A tryptophan on a β-strand, with a large indole ring for a binder to lean against, marked the site studied here on a DUF551 domain-containing protein from Methylobacterium. Nearby loops contributed threonines, tyrosines, arginines and acidic residues.

The target sequence was: MPDWRTIDRAPQDGRWIIAIHQDEPDRRAVIRWDPGRAGDGRPWHVATTEYGYAADAFTHWMPFPEPPQPGREEG

The starting design was an antibody Fv: VH: QVQLQQSDAELVKPGASVKISCKASGYNVNIRAIHWVKQKPEQGLEWIGYILPALDLTKYNEKFKGKATLTADKSSSTAYMQLNSLTSEDSAVYFCKMTAYSYWGQGTTLTVSS VL: DIVMTQSQKFMSTSLGNRVSVTCKASQNINNALAWFQQKPGQSPKTLIYSTKKRQSGVPDRFTGSGSGTDFTLTINNVQSEDLAEYFCQQYSPSSQTFGGGTKLEIK

Backbone model:
């Protein structure tokens, strides 16, 4: 089974993670912490649409596999 | 940076199907969704749907369910959109794009003519 | 669906002027709003995302503003290369919809 962790322990370093939105517990989202992107207090951004969610919108997270890493600094 | 290269223009007859490709080059990030958008001449833009290849996750605008099928080949960084049962209403320019960084493909013109 | 309305289809101005293109959402979109520029025969180009964040490489004479349901793209010091059509787009998690576009003409 996936090793789900509570969102308060999620990394806020801009890496992508898999998370569960509090209103849609049966669905998975891919998100990252990017508080400066919108500047409007919605620091979690979803990979599919770039929509920003509030800090408390997600309840649980798990790691998302990162791509191979020679070009990590690419935007 | 990222470039999205789409397949060439198509001229097809009503009732046929067509498959349009969108190849990403540059930084290979398979967690980015590829979106598809329809633009008819002198009309607005319509969102068709997206595919997130890393999770095989698709979402469709309800208007295009049954009309469009989105797939991807992760090994070639290529997304595909198949349009079925073509009619003259499907004649348009179709774009792929990445929402995260707003890179648009060059567009693929589809003409459906009897 | 969230309807995006650009009430002016055409706008005309002179070089060096300021113009404002407006866009209204049928419901609150939590600032998930982008502006695009499309020149004839070309793909759209992103100008603004998240209501007011300028995309890399976009001149600072393009600014976005607004909140809730009312949004504005302002072009200061209009240049000849700004002759284009301008679209807004909302990108909420459920769907994406576009405004009908505003064509800017330069006298």
């Amino acid at each position: 089974m996936p090793d789900w962790r509570t969102i308060d322990r999620a990394p806020q370093d801009g890496r992508w993670i898999i998370a569960i939105h509090q209103d849609e517990p049966d669905r998975r989202a891919v998100i990252r912490w990017d508080p400066g992107r919108a500047g409007d207090g919605r620091p979690w951004h979803v990979a599919t649409t770039e929509y920003g969610y509030a800090a408390d919108a997600f309840t649980h997270w798990m790691p998302f596999p990162e791509p191979p890493q020679p070009g990590r600094e690419e935007g | 940076q990222v470039q999205l290269q789409q397949s060439d223009a198509e001229l097809v007859k009503p009732g046929a199907s067509v498959k349009i490709s969108c190849k990403a080059s540059g930084y290979n990030v398979n967690i980015r969704a590829i979106h598809w958008v329809k633009q008819k001449p002198e009309q607005g833009l319509e969102w068709i749907g997206y595919i997130l290849p890393a999770l095989d996750l698709t979402k469709y605008n309800e208007k295009f369910k049954g009309k469009a099928t989105l797939t991807a080949d992760k090994s070639s960084s290529t997304a595909y959109m198949q349009l079925n049962s073509l009619t003259s209403e499907d004649s348009a320019v179709y774009f792929c794009k990445m929402t995260a960084y707003s890179y648009w493909g060059q567009g693929t013109t589809l003409t459906v003519s009897s | 669906d969230i309807v995006m309305t650009q009430s002016q289809k055409f706008m005309s101005t002179s070089l060096g002027n300021r113009v404002s293109v407006t866009c209204k959402a049928s419901q609150n979109i939590n600032n998930a709003l982008a502006w695009f520029q499309q020149k004839p025969g070309q793909s759209p180009k992103t100008l603004i995302y998240s209501t007011k964040k300028r995309q890399s490489g976009v001149p600072d004479r393009f600014t976005g503003s607004g909140s809730g349901t009312d949004f504005t793209l302002t072009i200061n010091n209009v240049q000849s290369e700004d002759l284009a059509e301008y679209f807004c787009q909302q990108y909420s998690p459920s769907s994406q919809t576009f405004g009908g576009g505003t064509k800017l003409e330069i006298k």

All structures and binding effects described here were computed, and however reasonable they seem, none was measured. Numbering runs sequentially along each chain rather than following an antibody scheme. Binder residues carry the label VH or VL, and unlabelled residues belong to the target. The starting design served as the first lead, and each mutant was made from the current lead and compared with it.

The mutant VH A100S with VL A32D ranked worse. VL A32, in CDR-L1, had rested against target Y51, while VH A100, in CDR-H3, had no stable contact. Both mutations made a small side chain more polar, but no reliable pose emerged to show how either was accommodated.

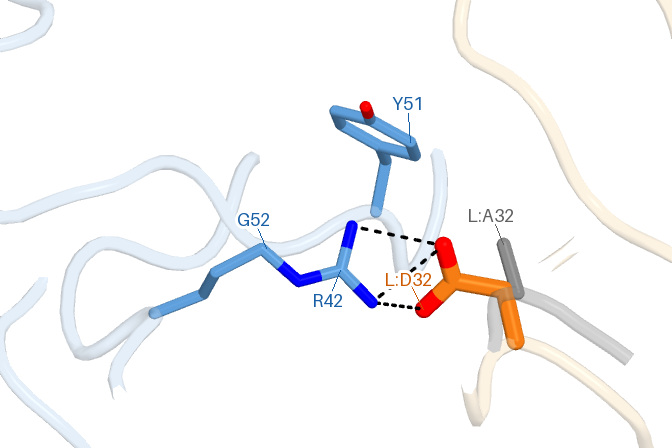
VL A32D near target R42, Y51 and G52, with the old side chain in gray, the new one in orange and the target's residues in blue. Each close-up shows one of several predicted models, with close polar atoms joined by dashes; the description keeps to bonds found in a majority of the models.

For VL Y91V/S92N/P93L, the predicted effect was strongly negative. In CDR-L3, VL Y91 and VL P93 had both lain against target Y51, the proline also reaching Y53, while VL S92 only grazed T49 and Y51. The mutant could not be placed with confidence. Removing an aromatic ring and a rigid proline together may have spoiled the surface that fitted the target's tyrosines.

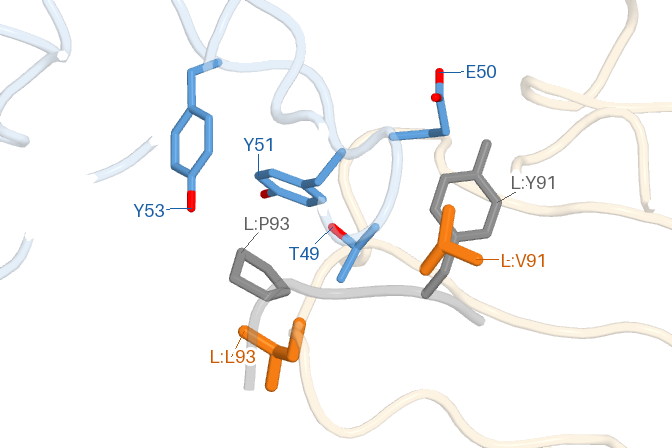
VL Y91V/P93L overlaid on the lead's pose, with target T49, E50, Y51 and Y53.

VH R32Y/T99A was far superior by the score and became the current lead. In CDR-H1, VH R32 had touched target W16 but held its positive charge close to the target's own R32. Tyrosine kept the W16 contact, added H45 and A47, and presumably relieved the repulsion. In CDR-H3, VH T99 had met T49 and E50, whereas the smaller alanine settled against T48. The backbone of VL N30 gained a hydrogen bond to R42, although some VL packing on R37, A38 and R42 was lost. The tyrosine offered the clearer explanation, but neither mutation was tested alone.

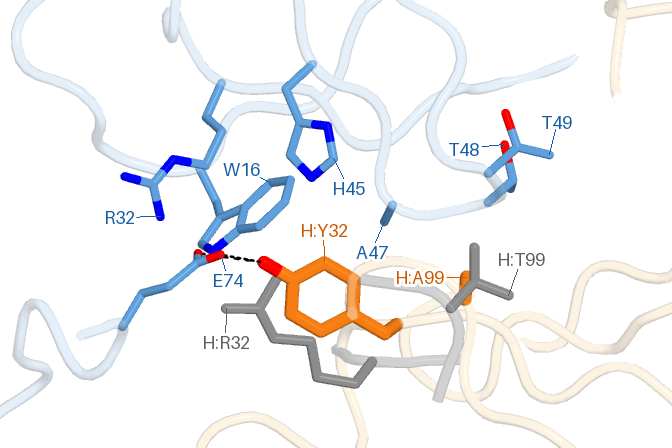
VH R32Y/T99A among target W16, R32, H45, A47, T48 and T49.

VL N30Y/Y49S/K53S was predicted to be very harmful. VL N30, in CDR-L1, had hydrogen-bonded to target R42 and Y51, and the framework residue VL Y49 had leaned on E50. VL K53, in CDR-L2, had bonded to the G36 backbone while lying along R37 and A38. No dependable pose was found, possibly because two serines were too short to maintain these contacts or because the new tyrosine was too bulky.

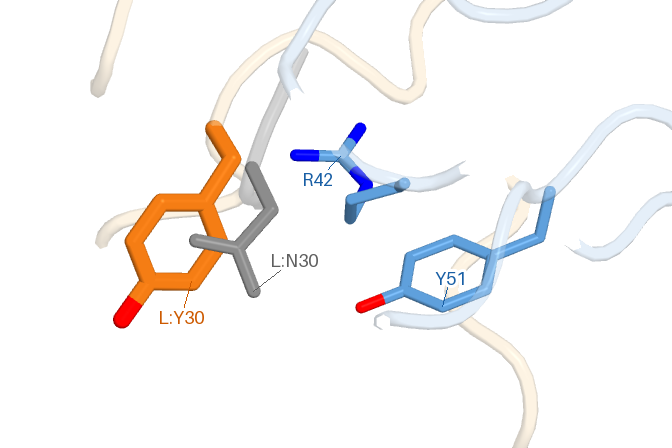
VL N30Y overlaid on the lead's pose, beside target R42 and Y51.

VH N28H/H35L also ranked far worse. VH N28 had merely brushed target W16, but VH H35, at the end of CDR-H1, had formed a hydrogen bond to the T48 backbone. A leucine side chain cannot make that bond, which suggested a cause, although the mutant's pose was too uncertain to confirm it.

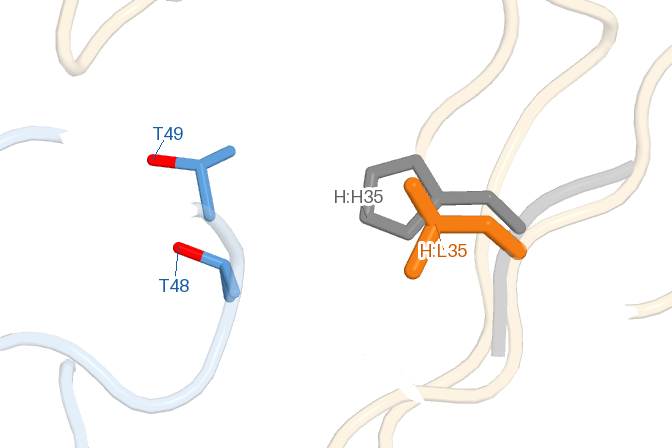
VH H35L overlaid on the lead's pose, beside target T48 and T49.

VH Y27P with VL N31D was predicted to be harmless but no help, and the lead was kept. Neither tyrosine nor proline at VH 27 engaged the target steadily. In CDR-L1, VL N31 had only skimmed target D40, and its replacement formed a salt bridge with R42. However, neighbouring VL N30 lost its hydrogen bonds to R42 and Y51, so the gain and the losses may have cancelled.

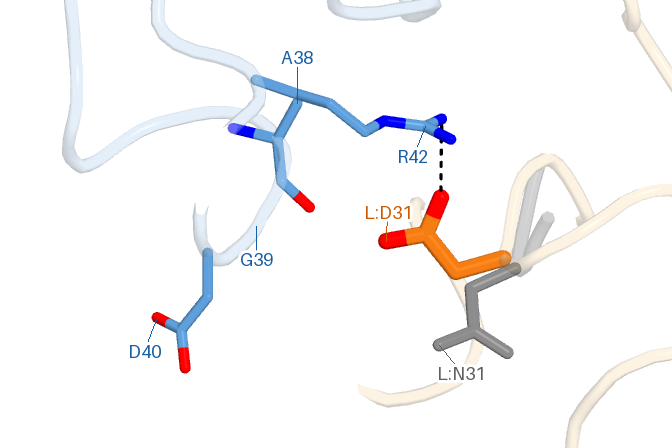
VL N31D beside target A38, G39, D40 and R42.

The predicted effect of VL Y49W/P93L was sharply negative. A larger ring replaced the framework tyrosine next to target E50, and leucine replaced the proline against Y51 and Y53. The model yielded no trustworthy pose. VL P93L had now appeared in two poor mutants, casting suspicion on it without isolating its effect.

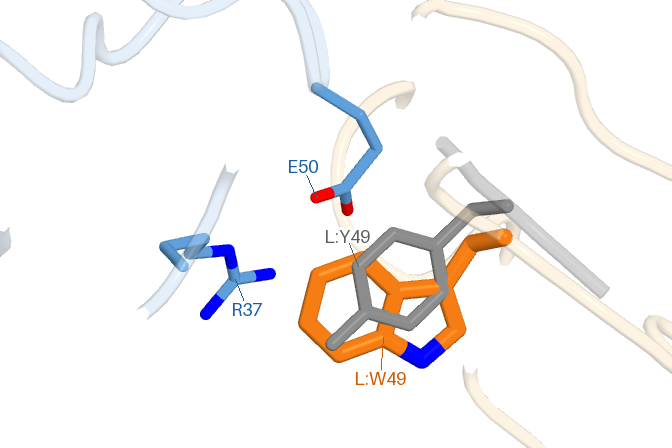
VL Y49W overlaid on the lead's pose, with target R37 and E50.

VL N30S/N31D ranked level with the current lead and was not retained. The aspartate again paired with target R42. Serine at VL 30 also hydrogen-bonded to R42, but gave up the asparagine's contacts with Y51. Once more, a new salt bridge appeared to do no more than replace existing interactions.

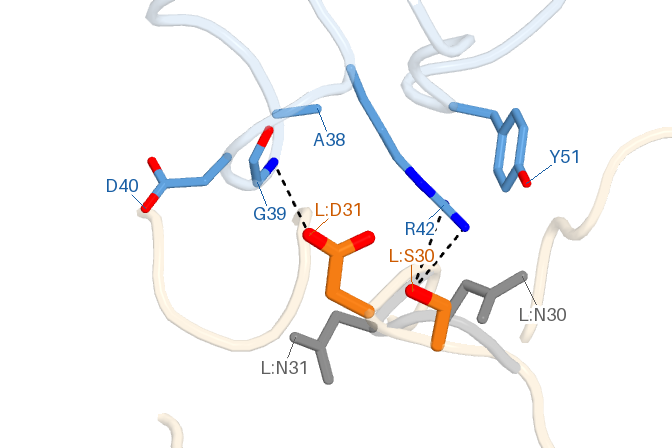
VL N30S/N31D with target D40, R42 and Y51.

VH I31V/L52V/A100L proved much inferior by the score. VH I31 had covered target W16, VH L52 in CDR-H2 had fitted against V30, A47 and T48, and the backbone of VH A100 had bonded to R37. Without a secure pose, the cause remained open. The shorter valines may have loosened the hydrophobic packing, or leucine may have crowded CDR-H3.

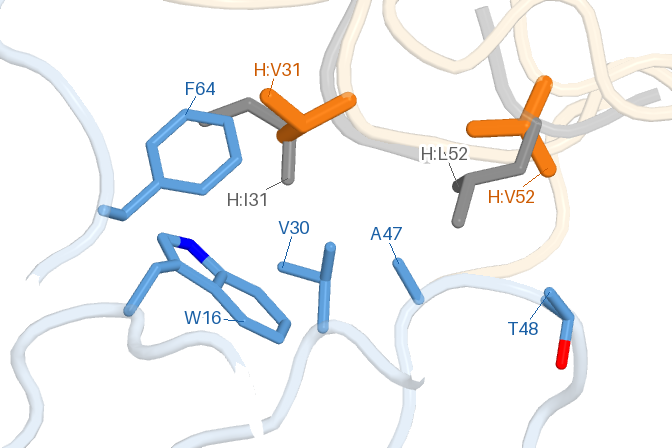
VH I31V/L52V among target W16, V30, A47, T48 and F64.

VH Y32M/H35Q with VL K53Y ranked far worse. Here the contacts could be examined. Glutamine at VH 35 preserved the bond to the target T48 backbone, and tyrosine at VL 53 stayed on R37 and A38, bonding to the backbone of G39 instead of G36. Methionine at VH 32, however, made no lasting contact where tyrosine had met W16, H45 and A47, and adjacent VH A33 lost its backbone bond to A47. VL N30 also lost its backbone bond to R42, and some new packing on W16, R37 and R42 did not compensate. Loss of the VH 32 ring seemed the likeliest cause.

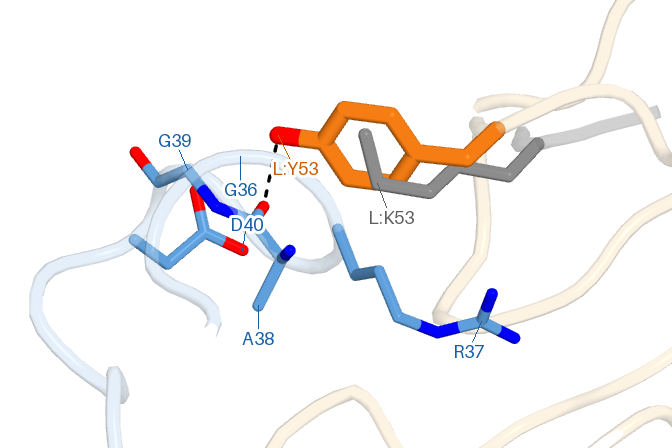
VL K53Y along target G36, R37, A38, G39 and D40.

VH N28T with VL N30Y/A32N was predicted to be severely harmful. VH N28 had been marginal at target W16, whereas VL N30 and VL A32 had both adjoined Y51. The mutant had no convincing pose. As the second poor mutant containing VL N30Y, it hinted that this position, which had accepted serine, had little room for a ring.

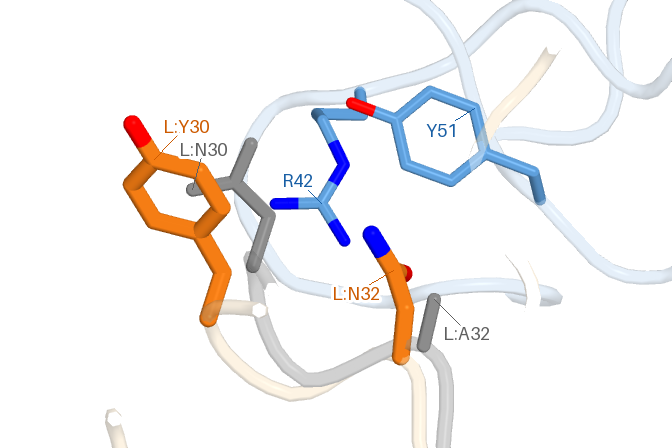
VL N30Y/A32N overlaid on the lead's pose, beside target R42 and Y51.

VH A100S with VL A32D, now made in the background of VH R32Y/T99A, ranked better and became the current lead. Serine kept the alanine's backbone bond to target R37 and added a hydrogen bond to the T49 backbone. Aspartate kept the contact with Y51 and formed a salt bridge with R42, despite lying near the like-charged D40. VL N31 and VL Y49 gained hydrogen bonds, while VL N30 and VL K53 lost some. The same pair had ranked worse in the starting design, so its value depended on context. Perhaps the intervening VH mutations had seated the Fv so that these polar groups could reach partners.

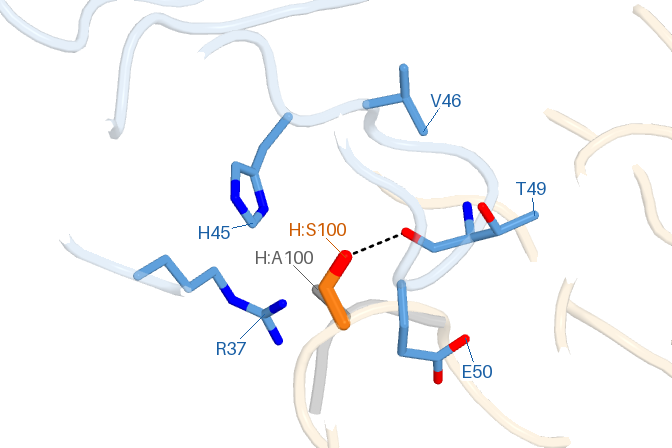
VH A100S with target R37, H45, V46, T49 and E50.

VH A54K with VL S50D was greatly inferior by the score. VH A54, in CDR-H2, had sat against target F64, and VL S50, in CDR-L2, had made glancing contact with A38. No pose could be assigned with confidence. Lysine would plausibly be ill-suited to a phenyl ring's hydrophobic surroundings, and aspartate could have been repelled by nearby D40.

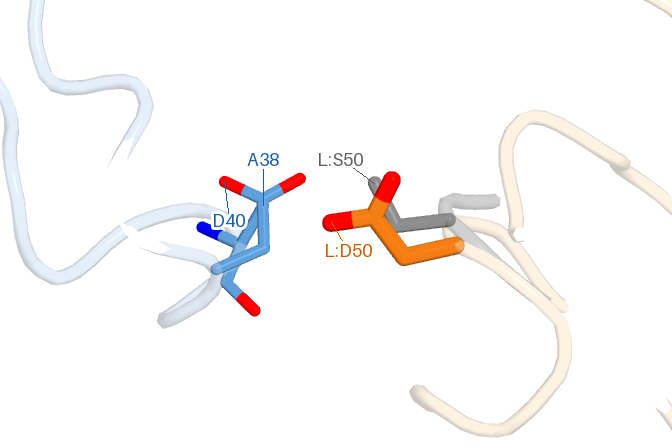
VL S50D overlaid on the lead's pose, near target A38 and D40.

For VH L57F with VL P93W, the predicted effect was heavily negative. VH L57, in CDR-H2, had scarcely reached target R27 and R28, while VL P93 had nestled against Y51 and Y53. The pose became unreliable. Every mutant replacing this proline had fared badly, consistent with a need for its compact ring, although other mutations had always accompanied the replacement.

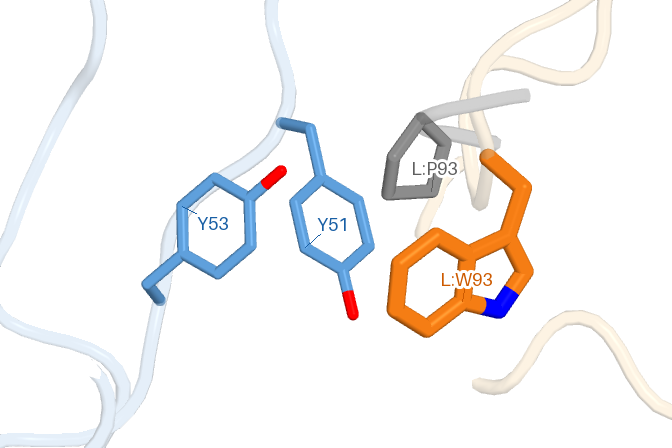
VL P93W overlaid on the lead's pose, against target Y51 and Y53.

VH L57M with VL Q55Y/Q96Y was predicted to be helpful and became the current lead. All three original residues had made little or no contact. The long, flexible methionine now lay against target R27 and R28, whose side chains offer nonpolar stems as well as charge. In CDR-L3, VL Y96 packed against T49 and hydrogen-bonded to E50, while VL Y55 in CDR-L2 only brushed R37 and E50. VH Y32 gained a bond to H45, VL K53 recovered its bond to G36, and VL D32 no longer lay close to D40, although VL N31 lost its bonds to D40 and R42. Extending underused positions probably helped, but their separate contributions were unknown.

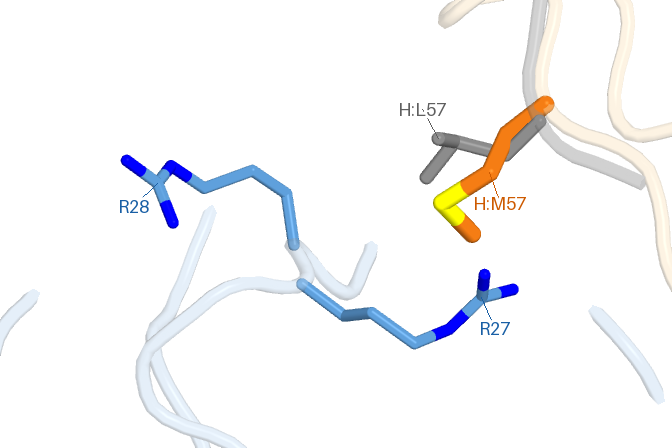
VH L57M beside target R27 and R28.

VH Y32Q with VL Q89R/Y91R ranked far worse. It removed the VH ring that met target W16, H45 and A47 and the VL ring that met E50 and Y51. VL Q89 had only fringed E50. Although arginines might seem suited to that glutamate, no credible pose resulted, and the loss of two aromatic contacts may have outweighed any attraction.

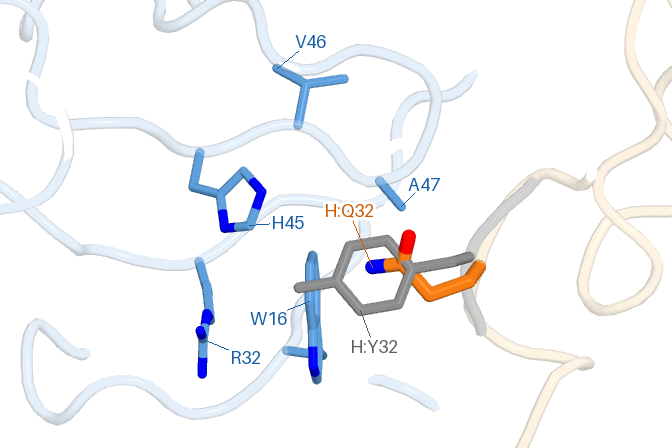
VH Y32Q among target W16, R32, H45, V46 and A47.

The best design overall therefore carried VH R32Y/L57M/T99A/A100S and VL A32D/Q55Y/Q96Y. It ranked far better than the start, and its interface was predicted with confidence.

Its sequence was: VH: QVQLQQSDAELVKPGASVKISCKASGYNVNIYAIHWVKQKPEQGLEWIGYILPALDMTKYNEKFKGKATLTADKSSSTAYMQLNSLTSEDSAVYFCKMASYSYWGQGTTLTVSS VL: DIVMTQSQKFMSTSLGNRVSVTCKASQNINNDLAWFQQKPGQSPKTLIYSTKKRYSGVPDRFTGSGSGTDFTLTINNVQSEDLAEYFCQQYSPSSYTFGGGTKLEIK

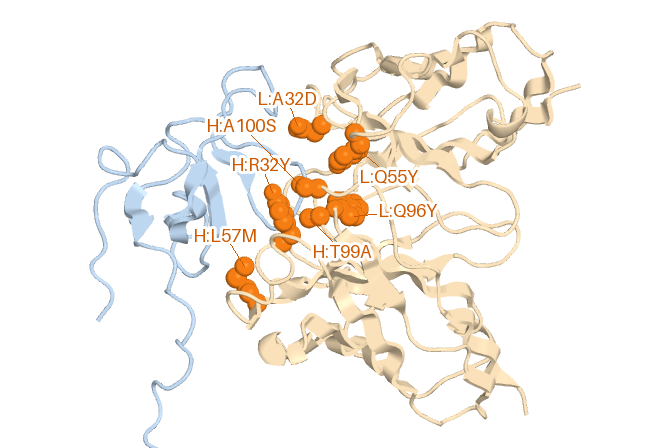
The whole final complex, with the target in pale blue, the binder in pale orange and side chains that differ from the start as orange spheres.

The predictions favored a binder that covered the target's aromatic patches and supplied polar partners to the loop between A47 and Y51. Target W16, H45 and A47 were best served by tyrosine at VH 32, with hydrophobic VH I31 and small VH A54 against F64, and leucines at VH 52 and VH 55 alongside. The central loop suited hydrogen bonds from VH H35 and the VH A33 backbone, small residues at VH 99 and VH 100, and VH K97 and VL Y96 as partners for E50. Target Y51 and Y53 were matched by the rings of VL Y91 and VL P93. At the edges, the favored arrangement placed aspartate at VL 32 opposite R42, VL Y49 and VL K53 along R37, and methionine at VH 57 against R27 and R28.

The predictions discouraged positive charge near target R32, charged residues beside F64 or A38, bulk at VL 30, and replacement of VH Y32, VL Y91 or VL P93. Because the mutations came in groups, these cautions remained inferences. A new salt bridge was not enough to raise the rank when neighbouring contacts were lost in exchange.